Designing a nanobody against a thiamine-binding protein domain-containing protein

The target is a thiamine-binding protein domain-containing protein, with the sequence: MRLRVEFTTEPFDLDEAPPHALVAREVIEGAELDAVDVGPFGNTVEGGADSVLTAVDALLRKALDAGATRVSLQVNVIGEEEGG

The starting nanobody, numbered sequentially rather than by an antibody scheme, is: QVQLQESGGGLVQAGGSLRLSCAVSGIISNISRMYWYRQAPGKQRELVAIIFQSGLTNYADSAKGRFTISRDNTKNTVYLQMDNLKPEDTAVYYCNAYRRGVEYWGQGTQVTVSS

Predicted complex (target, then binder):
């Protein structure tokens, strides 16, 4: 089973990326995932369910520890053809 | 690759409404998220709203409760509905998209809110 997770961490900061956004980026870039798409205020990851869910647990813990007051996310089951 | 064209800007009185459109063309598959930003003269560009591929949305505090981002997949168009407009909403509004980590920008559309 493959998953796509889309998420934001708040509060948003337009001048600089806040610590919680930087930590979340480090988690997903360091994880063993099939795709990582990092943006200024939102991120998308894809991969096998175990790898994605492990990364999600870590990003939630670390982003909240780094000062995030809200993490919004959506988890979708995806197939290989959805990437085309 | 991905082409973005904003429209719908203009002059409106305070308290009024506008709907901005961002038409998406070119390679539109796997656009992971799209944004509306705005930039007022002499200020830094700021996030207004974000919409993900799945339809998940979020908003900057200045937009919450007044602005709505949405998408029409049949028209490949992203919208920003702006209600209860205020003079401080005056800015150039930009559409921005990410596809596979690559960023694309539109040219911008001017919104002017008169008192």
């Amino acid at each position: 089973m493959r998953l796509r997770v889309e998420f934001t961490t708040e509060p948003f900061d337009l001048d600089e990326a806040p610590p919680h956004a930087l930590v979340a980026r480090e988690v997903i870039e360091g994880a063993e995932l099939d795709a990582v798409d990092v943006g200024p205020f939102g991120n998308t990851v894809e991969g096998g369910a175990d790898s994605v869910l492990t990364a999600v647990d870590a990003l939630l813990r670390k982003a909240l520890d780094a000062g995030a007051t809200r993490v919004s996310l959506q988890v979708n089951v995806i197939g290989e053809e959805e990437g085309g | 690759q991905v082409q973005l064209q904003e429209s719908g800007g203009g002059l409106v009185q305070a308290g009024g409404s506008l709907r901005l459109s961002c038409a998406v063309s070119g390679i539109i598959s796997n656009i992971s998220r799209m944004y509306w930003y705005r930039q007022a003269p002499g200020k830094q560009r700021e996030l207004v709203a974000i919409i993900f591929q799945s339809g998940l949305t979020n908003y900057a505090d200045s937009a919450k409760g007044r602005f709505t981002i949405s998408r029409d997949n049949t028209k490949n168009t992203v919208y920003l509905q702006m209600d209860n407009l205020k003079p401080e909403d005056t800015a150039v509004y930009y559409c921005n998209a990410y596809r596979r980590g690559v960023e694309y920008w539109g040219q911008g559309t001017q919104v002017t809110v008169s008192s």

All structures and binding effects described here are predicted by computation, not measured in a laboratory.

The first mutant carries F52N in CDR2, and the starting nanobody is its baseline. As far as binding the target goes, the mutation is predicted to be highly detrimental. The binder's Phe52 lies against target Glu6, Phe7, Thr8 and Gly42, whereas with asparagine no reliable binding pose emerges. A small polar amide probably cannot cover the surface that the phenyl ring buries.

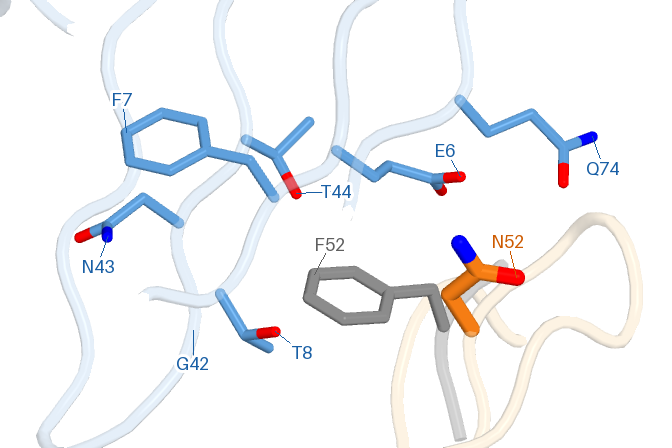
F52N is laid onto the baseline pose, with the old side chain gray, the new one orange, and target residues including Glu6, Phe7, Thr8 and Gly42 blue. Dashes in these pictures mark polar contacts in a single prediction; the description keeps to bonds found in a majority of the models.

Modeling suggests that, with Y35W in CDR1, the binder loses much of its affinity. Its Tyr35 rests on Pro40 and Phe41 in a target loop, and the tryptophan mutant cannot be placed with confidence. Aromatic rings pack well against proline and phenylalanine, but the larger indole may not fit here.

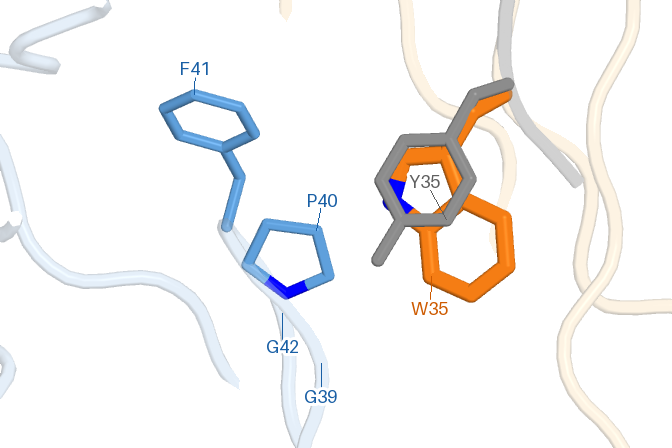
Y35W is overlaid on the baseline pose beside target Pro40 and Phe41.

The predicted affinity conferred by I50W, in CDR2, trails far behind that of the baseline. The binder's Ile50 only grazes target Phe41 and Gly42, yet enlarging it leaves no convincing complex. Light contact evidently need not mean there is room for a bulky ring.

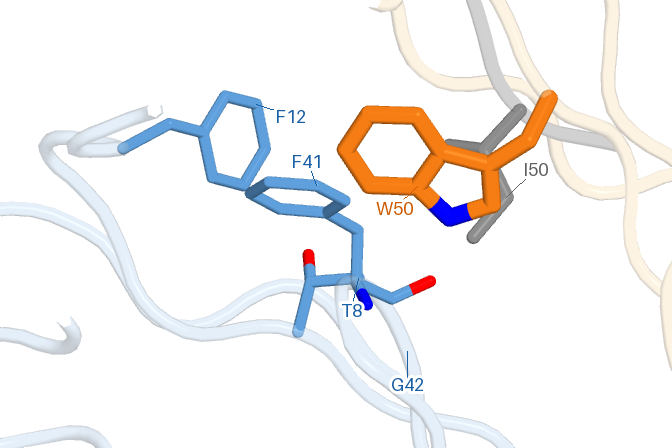
I50W is shown with target Thr8, Phe12, Phe41 and Gly42.

Our model estimates that N58W, also in CDR2, greatly diminishes binding. The binder's Asn58 hydrogen-bonds to target Thr8 and Glu10 and leans on Phe12. The mutant's pose is uncertain, plausibly because tryptophan cannot reproduce the bonding geometry of a compact amide.

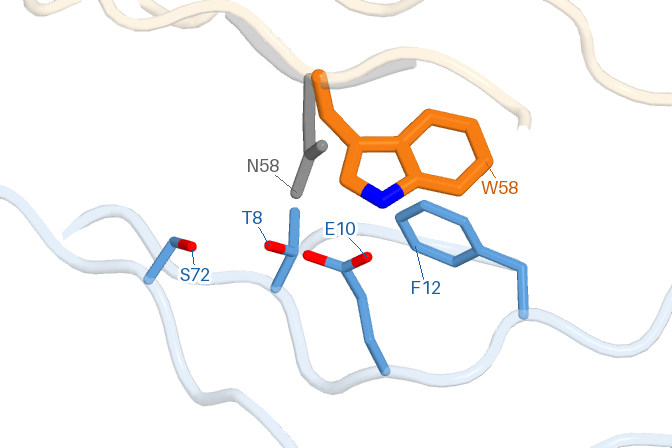
N58W is superimposed on the baseline pose near target Thr8, Glu10 and Phe12.

For binding the target, F52Y is expected to be severely detrimental. It adds only a hydroxyl to the ring that covers target Glu6 through Thr8 and Gly42, but no dependable pose remains. The site may be too snug for the extra atom, or may bury it without a hydrogen-bond partner.

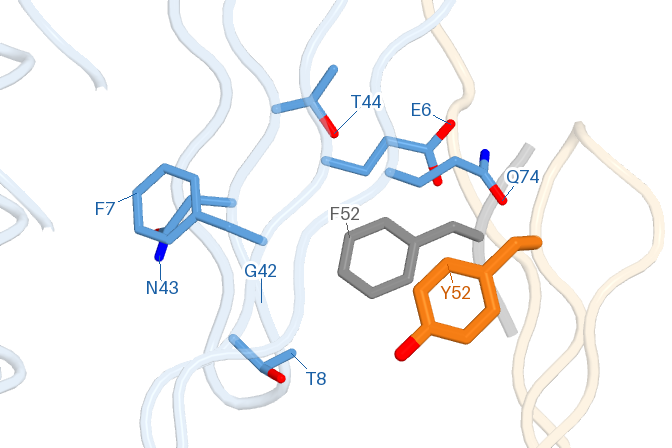
F52Y appears with target Glu6, Phe7, Thr8 and Gly42.

Modeling suggests that N58D costs the binder a great deal of affinity, and the complex becomes uncertain. Aspartate keeps the shape of asparagine but loses its hydrogen-bond donor. It would also bring a negative charge beside target Glu10, probably turning a hydrogen bond into a repulsion.

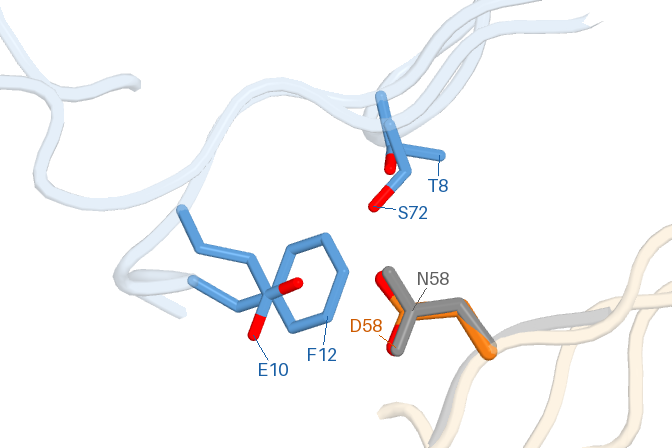
N58D is laid onto the baseline pose beside target Thr8 and Glu10.

With R33P in CDR1, the computed affinity falls short of the baseline's. The binder's Arg33 forms a salt bridge with target Asp37 and lies against Gly42. The mutant adopts a different pose, in which its Pro33 meets target Glu26. Losing the long polar side chain, constraining the backbone, or both could cause that shift.

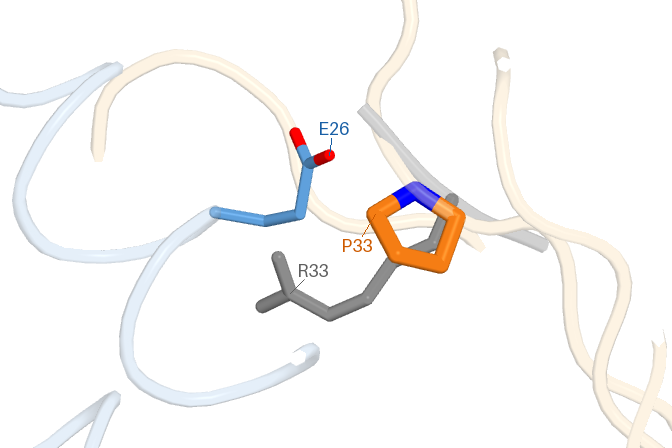
R33P is shown near target Glu26, with the old binder laid onto the new pose.

Our model estimates that F52M diminishes binding, though less drastically than the earlier mutations at this position. The ring's contacts with target Glu6 through Thr8 and Gly42 again give way to an unreliable pose. Methionine is hydrophobic but flexible, so it is probably only a partial substitute for a flat, rigid ring.

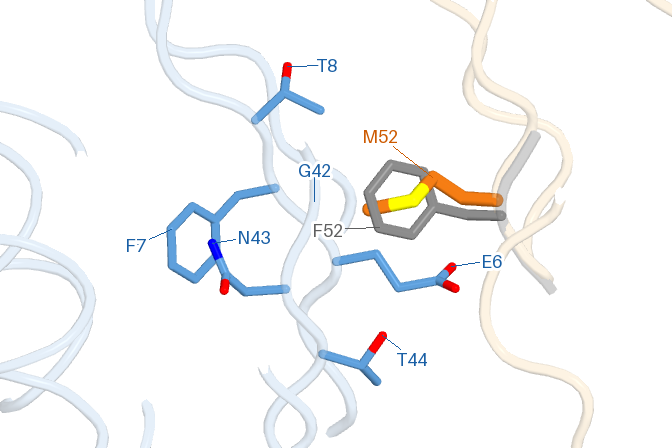
F52M is drawn among target Glu6, Phe7, Thr8 and Gly42.

As far as predicted binding goes, R33D is strongly detrimental. The binder's arginine pairs with target Asp37, whereas the aspartate mutant finds no credible pose. Reversing the charge would set one carboxylate near another, a likely source of repulsion.

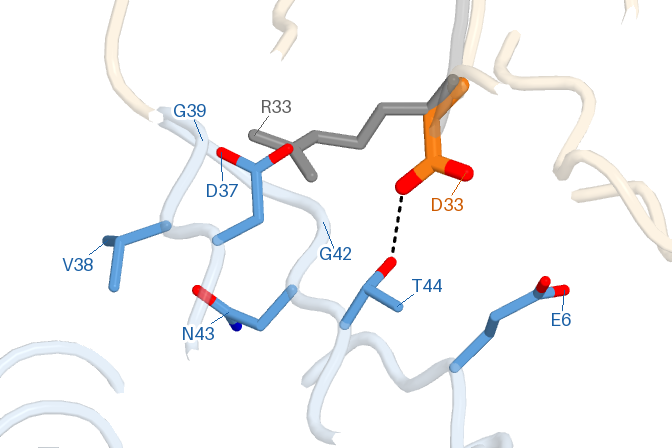
R33D is shown with target Asp37, Gly42 and their neighbors.

Modeling suggests that, upon L56R in CDR2, the binder's affinity drops steeply. Its Leu56 sits across target Glu6, Leu73 and Gln74, and the arginine mutant has no well-defined placement. Although Glu6 offers an opposite charge, this strand surface seems to favor nonpolar packing, which the aliphatic stems of glutamate and glutamine can support.

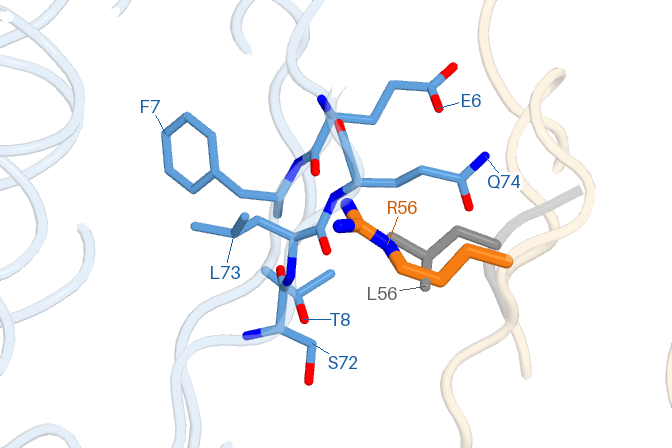
L56R is overlaid on the baseline pose near target Glu6, Leu73 and Gln74.

The modeled affinity conferred by R33Y lies far below the baseline's, and no trustworthy complex forms. A rigid phenol cannot replace the salt bridge to target Asp37, and it may be too broad to fit beside target Gly42.

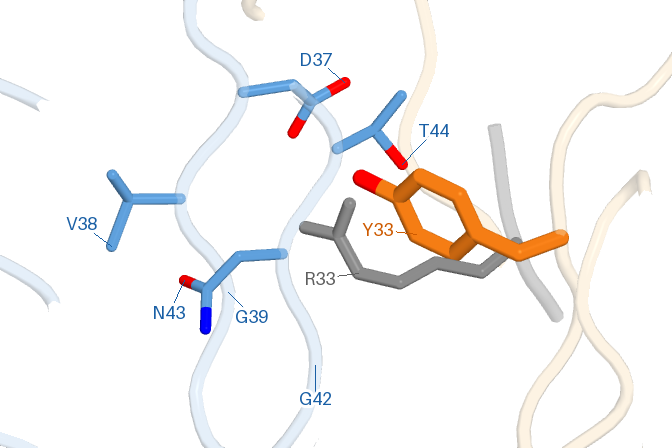
R33Y is superimposed on the baseline pose beside target Asp37 and Gly42.

Our model estimates that G101A, in CDR3, leaves binding essentially unchanged. Glycine and alanine alike only brush target Asp37, so the added methyl group appears to contribute little. The starting nanobody remains the baseline.

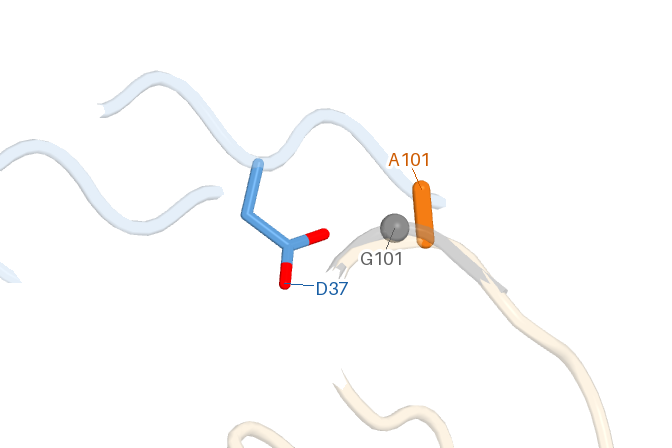
G101A is shown next to target Asp37.

As far as binding the target goes, L56F is predicted to be beneficial. The binder's Phe56 keeps leucine's contacts with target Glu6, Leu73 and Gln74 and also reaches Ser72, suggesting that a broad ring covers these strands better. Elsewhere, binder Gln44 gains a hydrogen bond to target Asp15, while binder Asn58 loses its packing against target Phe12. This mutant becomes the baseline.

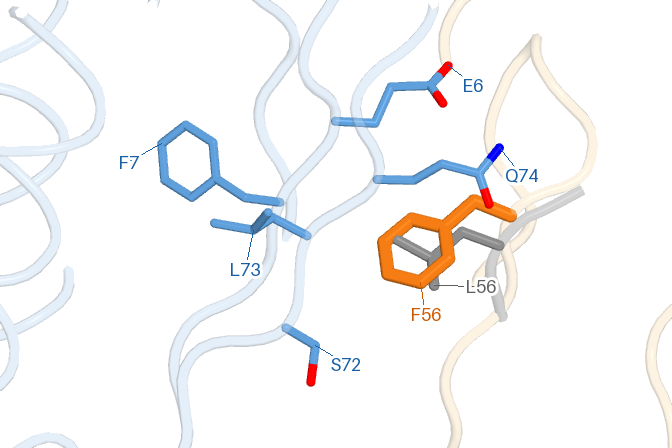
L56F appears with target Glu6, Ser72, Leu73 and Gln74.

Modeling suggests that, with S29I in CDR1, the binder gains affinity. Neither serine nor isoleucine makes a lasting contact with the target, so direct contacts do not explain the gain. Binder Tyr98 acquires a hydrogen bond to the backbone of target Val38, while target Asp37 loses its hydrogen bond with binder Ser32 and its salt bridge with binder Arg33. The mutation may act indirectly by reshaping CDR1. It joins L56F in the baseline.

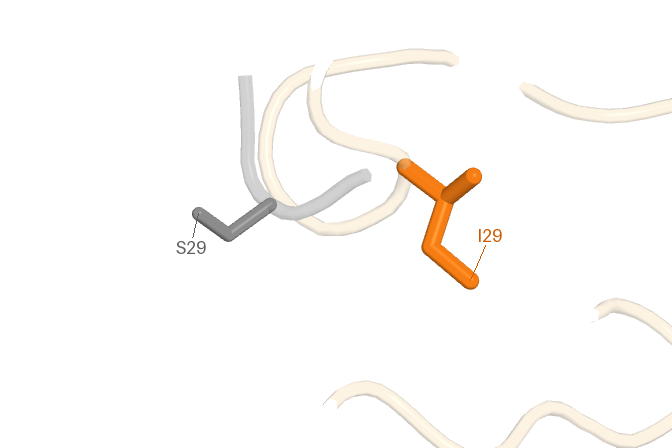
S29I is shown with the old binder laid onto the new pose and no target residue close enough to draw.

The predicted affinity conferred by the reversion F56L trails the new baseline's by a wide margin. Leucine still touches target Glu6 and Gln74 but gives up Ser72 and Leu73. This supports the inference that the ring's wider coverage matters, and the binder keeps Phe56.

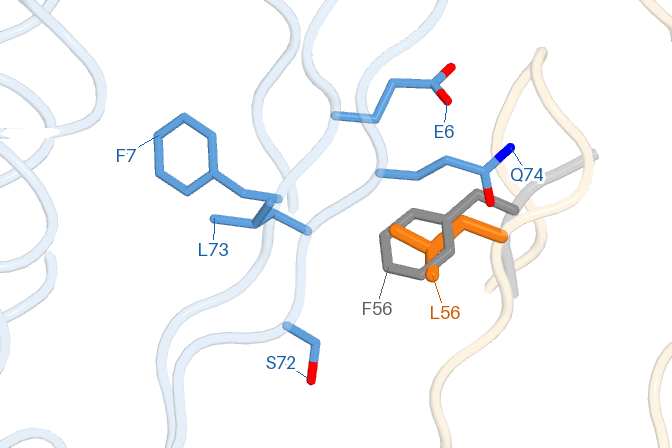
F56L is drawn with target Glu6, Ser72, Leu73 and Gln74.

Our model estimates that R100F, in CDR3, boosts binding. The binder's Arg100 scarcely reaches target Asp37, despite their opposite charges. Phe100 instead lies along target Ala35, Val36 and Asp37, and its backbone hydrogen-bonds to Asp37. Binder Arg33 also regains its salt bridge, and both it and binder Tyr98 gain hydrogen bonds to the backbone of target Gly39. The ring probably seats CDR3 on this partly nonpolar strand, helping nearby polar groups align. R100F is carried into the baseline.

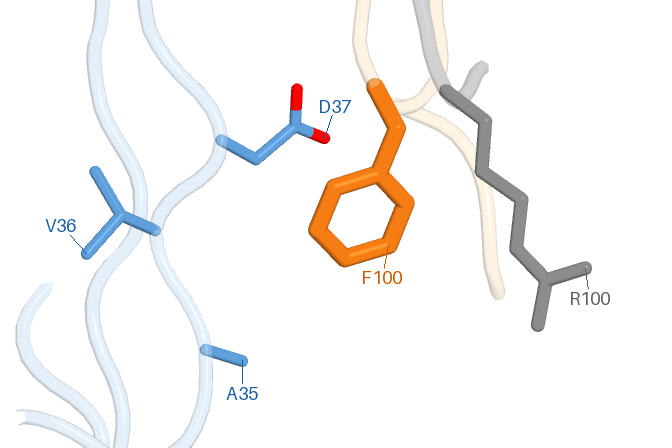
R100F is shown beside target Ala35, Val36 and Asp37.

In terms of computed binding, R33L is highly detrimental. In this baseline, binder Arg33 pairs with target Asp37, hydrogen-bonds to Thr44 and to the backbones of Asp37, Gly39 and Gly42, and rests against Asn43. Leucine merely touches Gly42. Hydrogen bonds also vanish from binder Tyr35 to target Pro40, binder Ser54 to target Arg4, and binder Tyr98 to target Gly39. A pure hydrocarbon probably leaves this polar site unsatisfied.

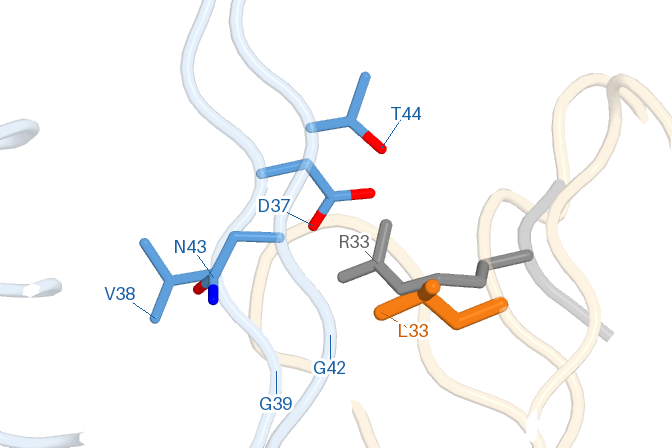
R33L appears with target Asp37, Gly39, Gly42, Asn43 and Thr44.

Modeling suggests that, upon R33H, the binder retains about the same affinity. Histidine lacks arginine's salt bridge and bonds to the target backbone, but it packs against target Asp37 and Asn43 and still hydrogen-bonds to Thr44. Binder Tyr35 switches its hydrogen bond from the backbone of target Pro40 to that of Gly42, binder Arg45 meets target Leu14, and binder Ser54 bonds to target Asn76. These gains may offset the losses, which include the contacts of binder Ile50 with target Phe41 and binder Tyr98 with target Gly39. The salt bridge thus seems dispensable here, but the baseline keeps Arg33.

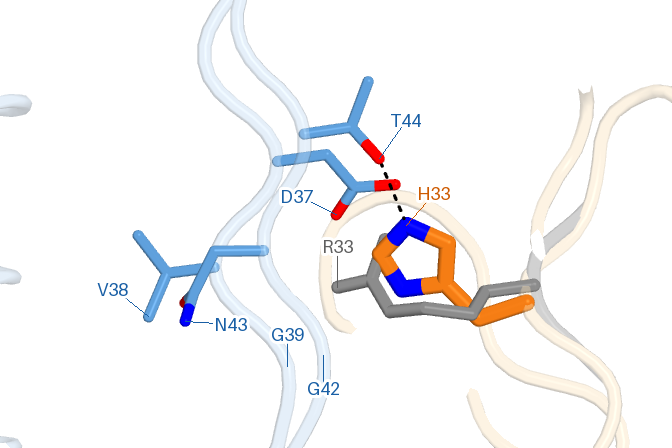
R33H is drawn with target Asp37, Asn43 and Thr44.

The expected affinity conferred by Y35P trails that of the baseline. The binder's Tyr35 lies against target Pro40 and Phe41 and hydrogen-bonds to the Pro40 backbone, whereas proline holds no persistent contact. Binder Arg45 picks up target Leu14, but binder Ile50 no longer packs against target Phe41, and binder Tyr98 loses its bond to target Gly39. Proline is probably too short to reach the target loop and may distort the binder's backbone. The baseline is unchanged.

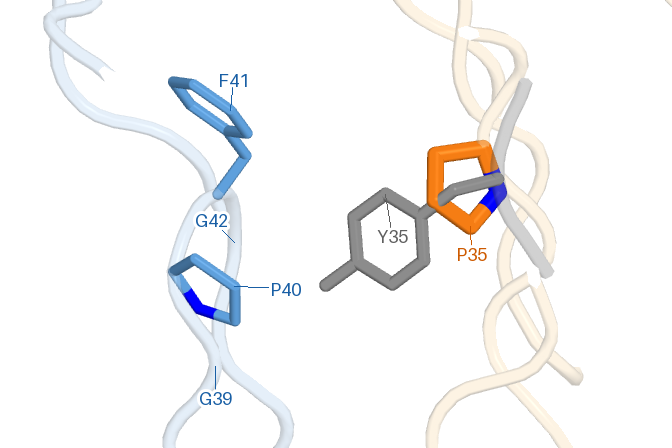
Y35P is shown near target Pro40 and Phe41.

The best design overall is S29I+L56F+R100F, which has a confidently modeled interface and is predicted to bind far better than the starting nanobody. Its sequence is: QVQLQESGGGLVQAGGSLRLSCAVSGIIINISRMYWYRQAPGKQRELVAIIFQSGFTNYADSAKGRFTISRDNTKNTVYLQMDNLKPEDTAVYYCNAYRFGVEYWGQGTQVTVSS

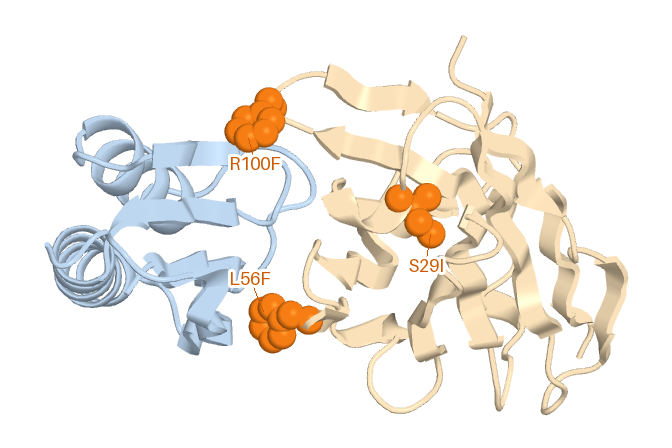
The final complex has the target in pale blue and the binder in pale orange, with the side chains of S29I+L56F+R100F as orange spheres.

The predictions favor a binder that lays flat, nonpolar rings on this target's strands. Binder Phe52 covers target Glu6 through Thr8, binder Phe56 spans target Glu6 and Ser72 through Gln74, and binder Phe100 follows target Ala35 through Asp37. The target loop around Pro40 and Phe41 is held by the binder's Tyr35, Tyr37, Leu47, Ile50 and Tyr98. Isoleucine is also favored at binder position 29, for reasons the contacts leave unclear.

At the polar sites, the predictions favor matched hydrogen bonding: asparagine at binder position 58, facing target Thr8 and Glu10, and arginine or histidine at position 33, facing target Asp37 and Thr44. They disfavor aspartate at either position, leucine or tyrosine at 33, proline at 33 or 35, and tryptophan at 35, 50 or 58. They also argue against arginine or leucine at 56, and against replacing the binder's Phe52 with asparagine, methionine or even tyrosine.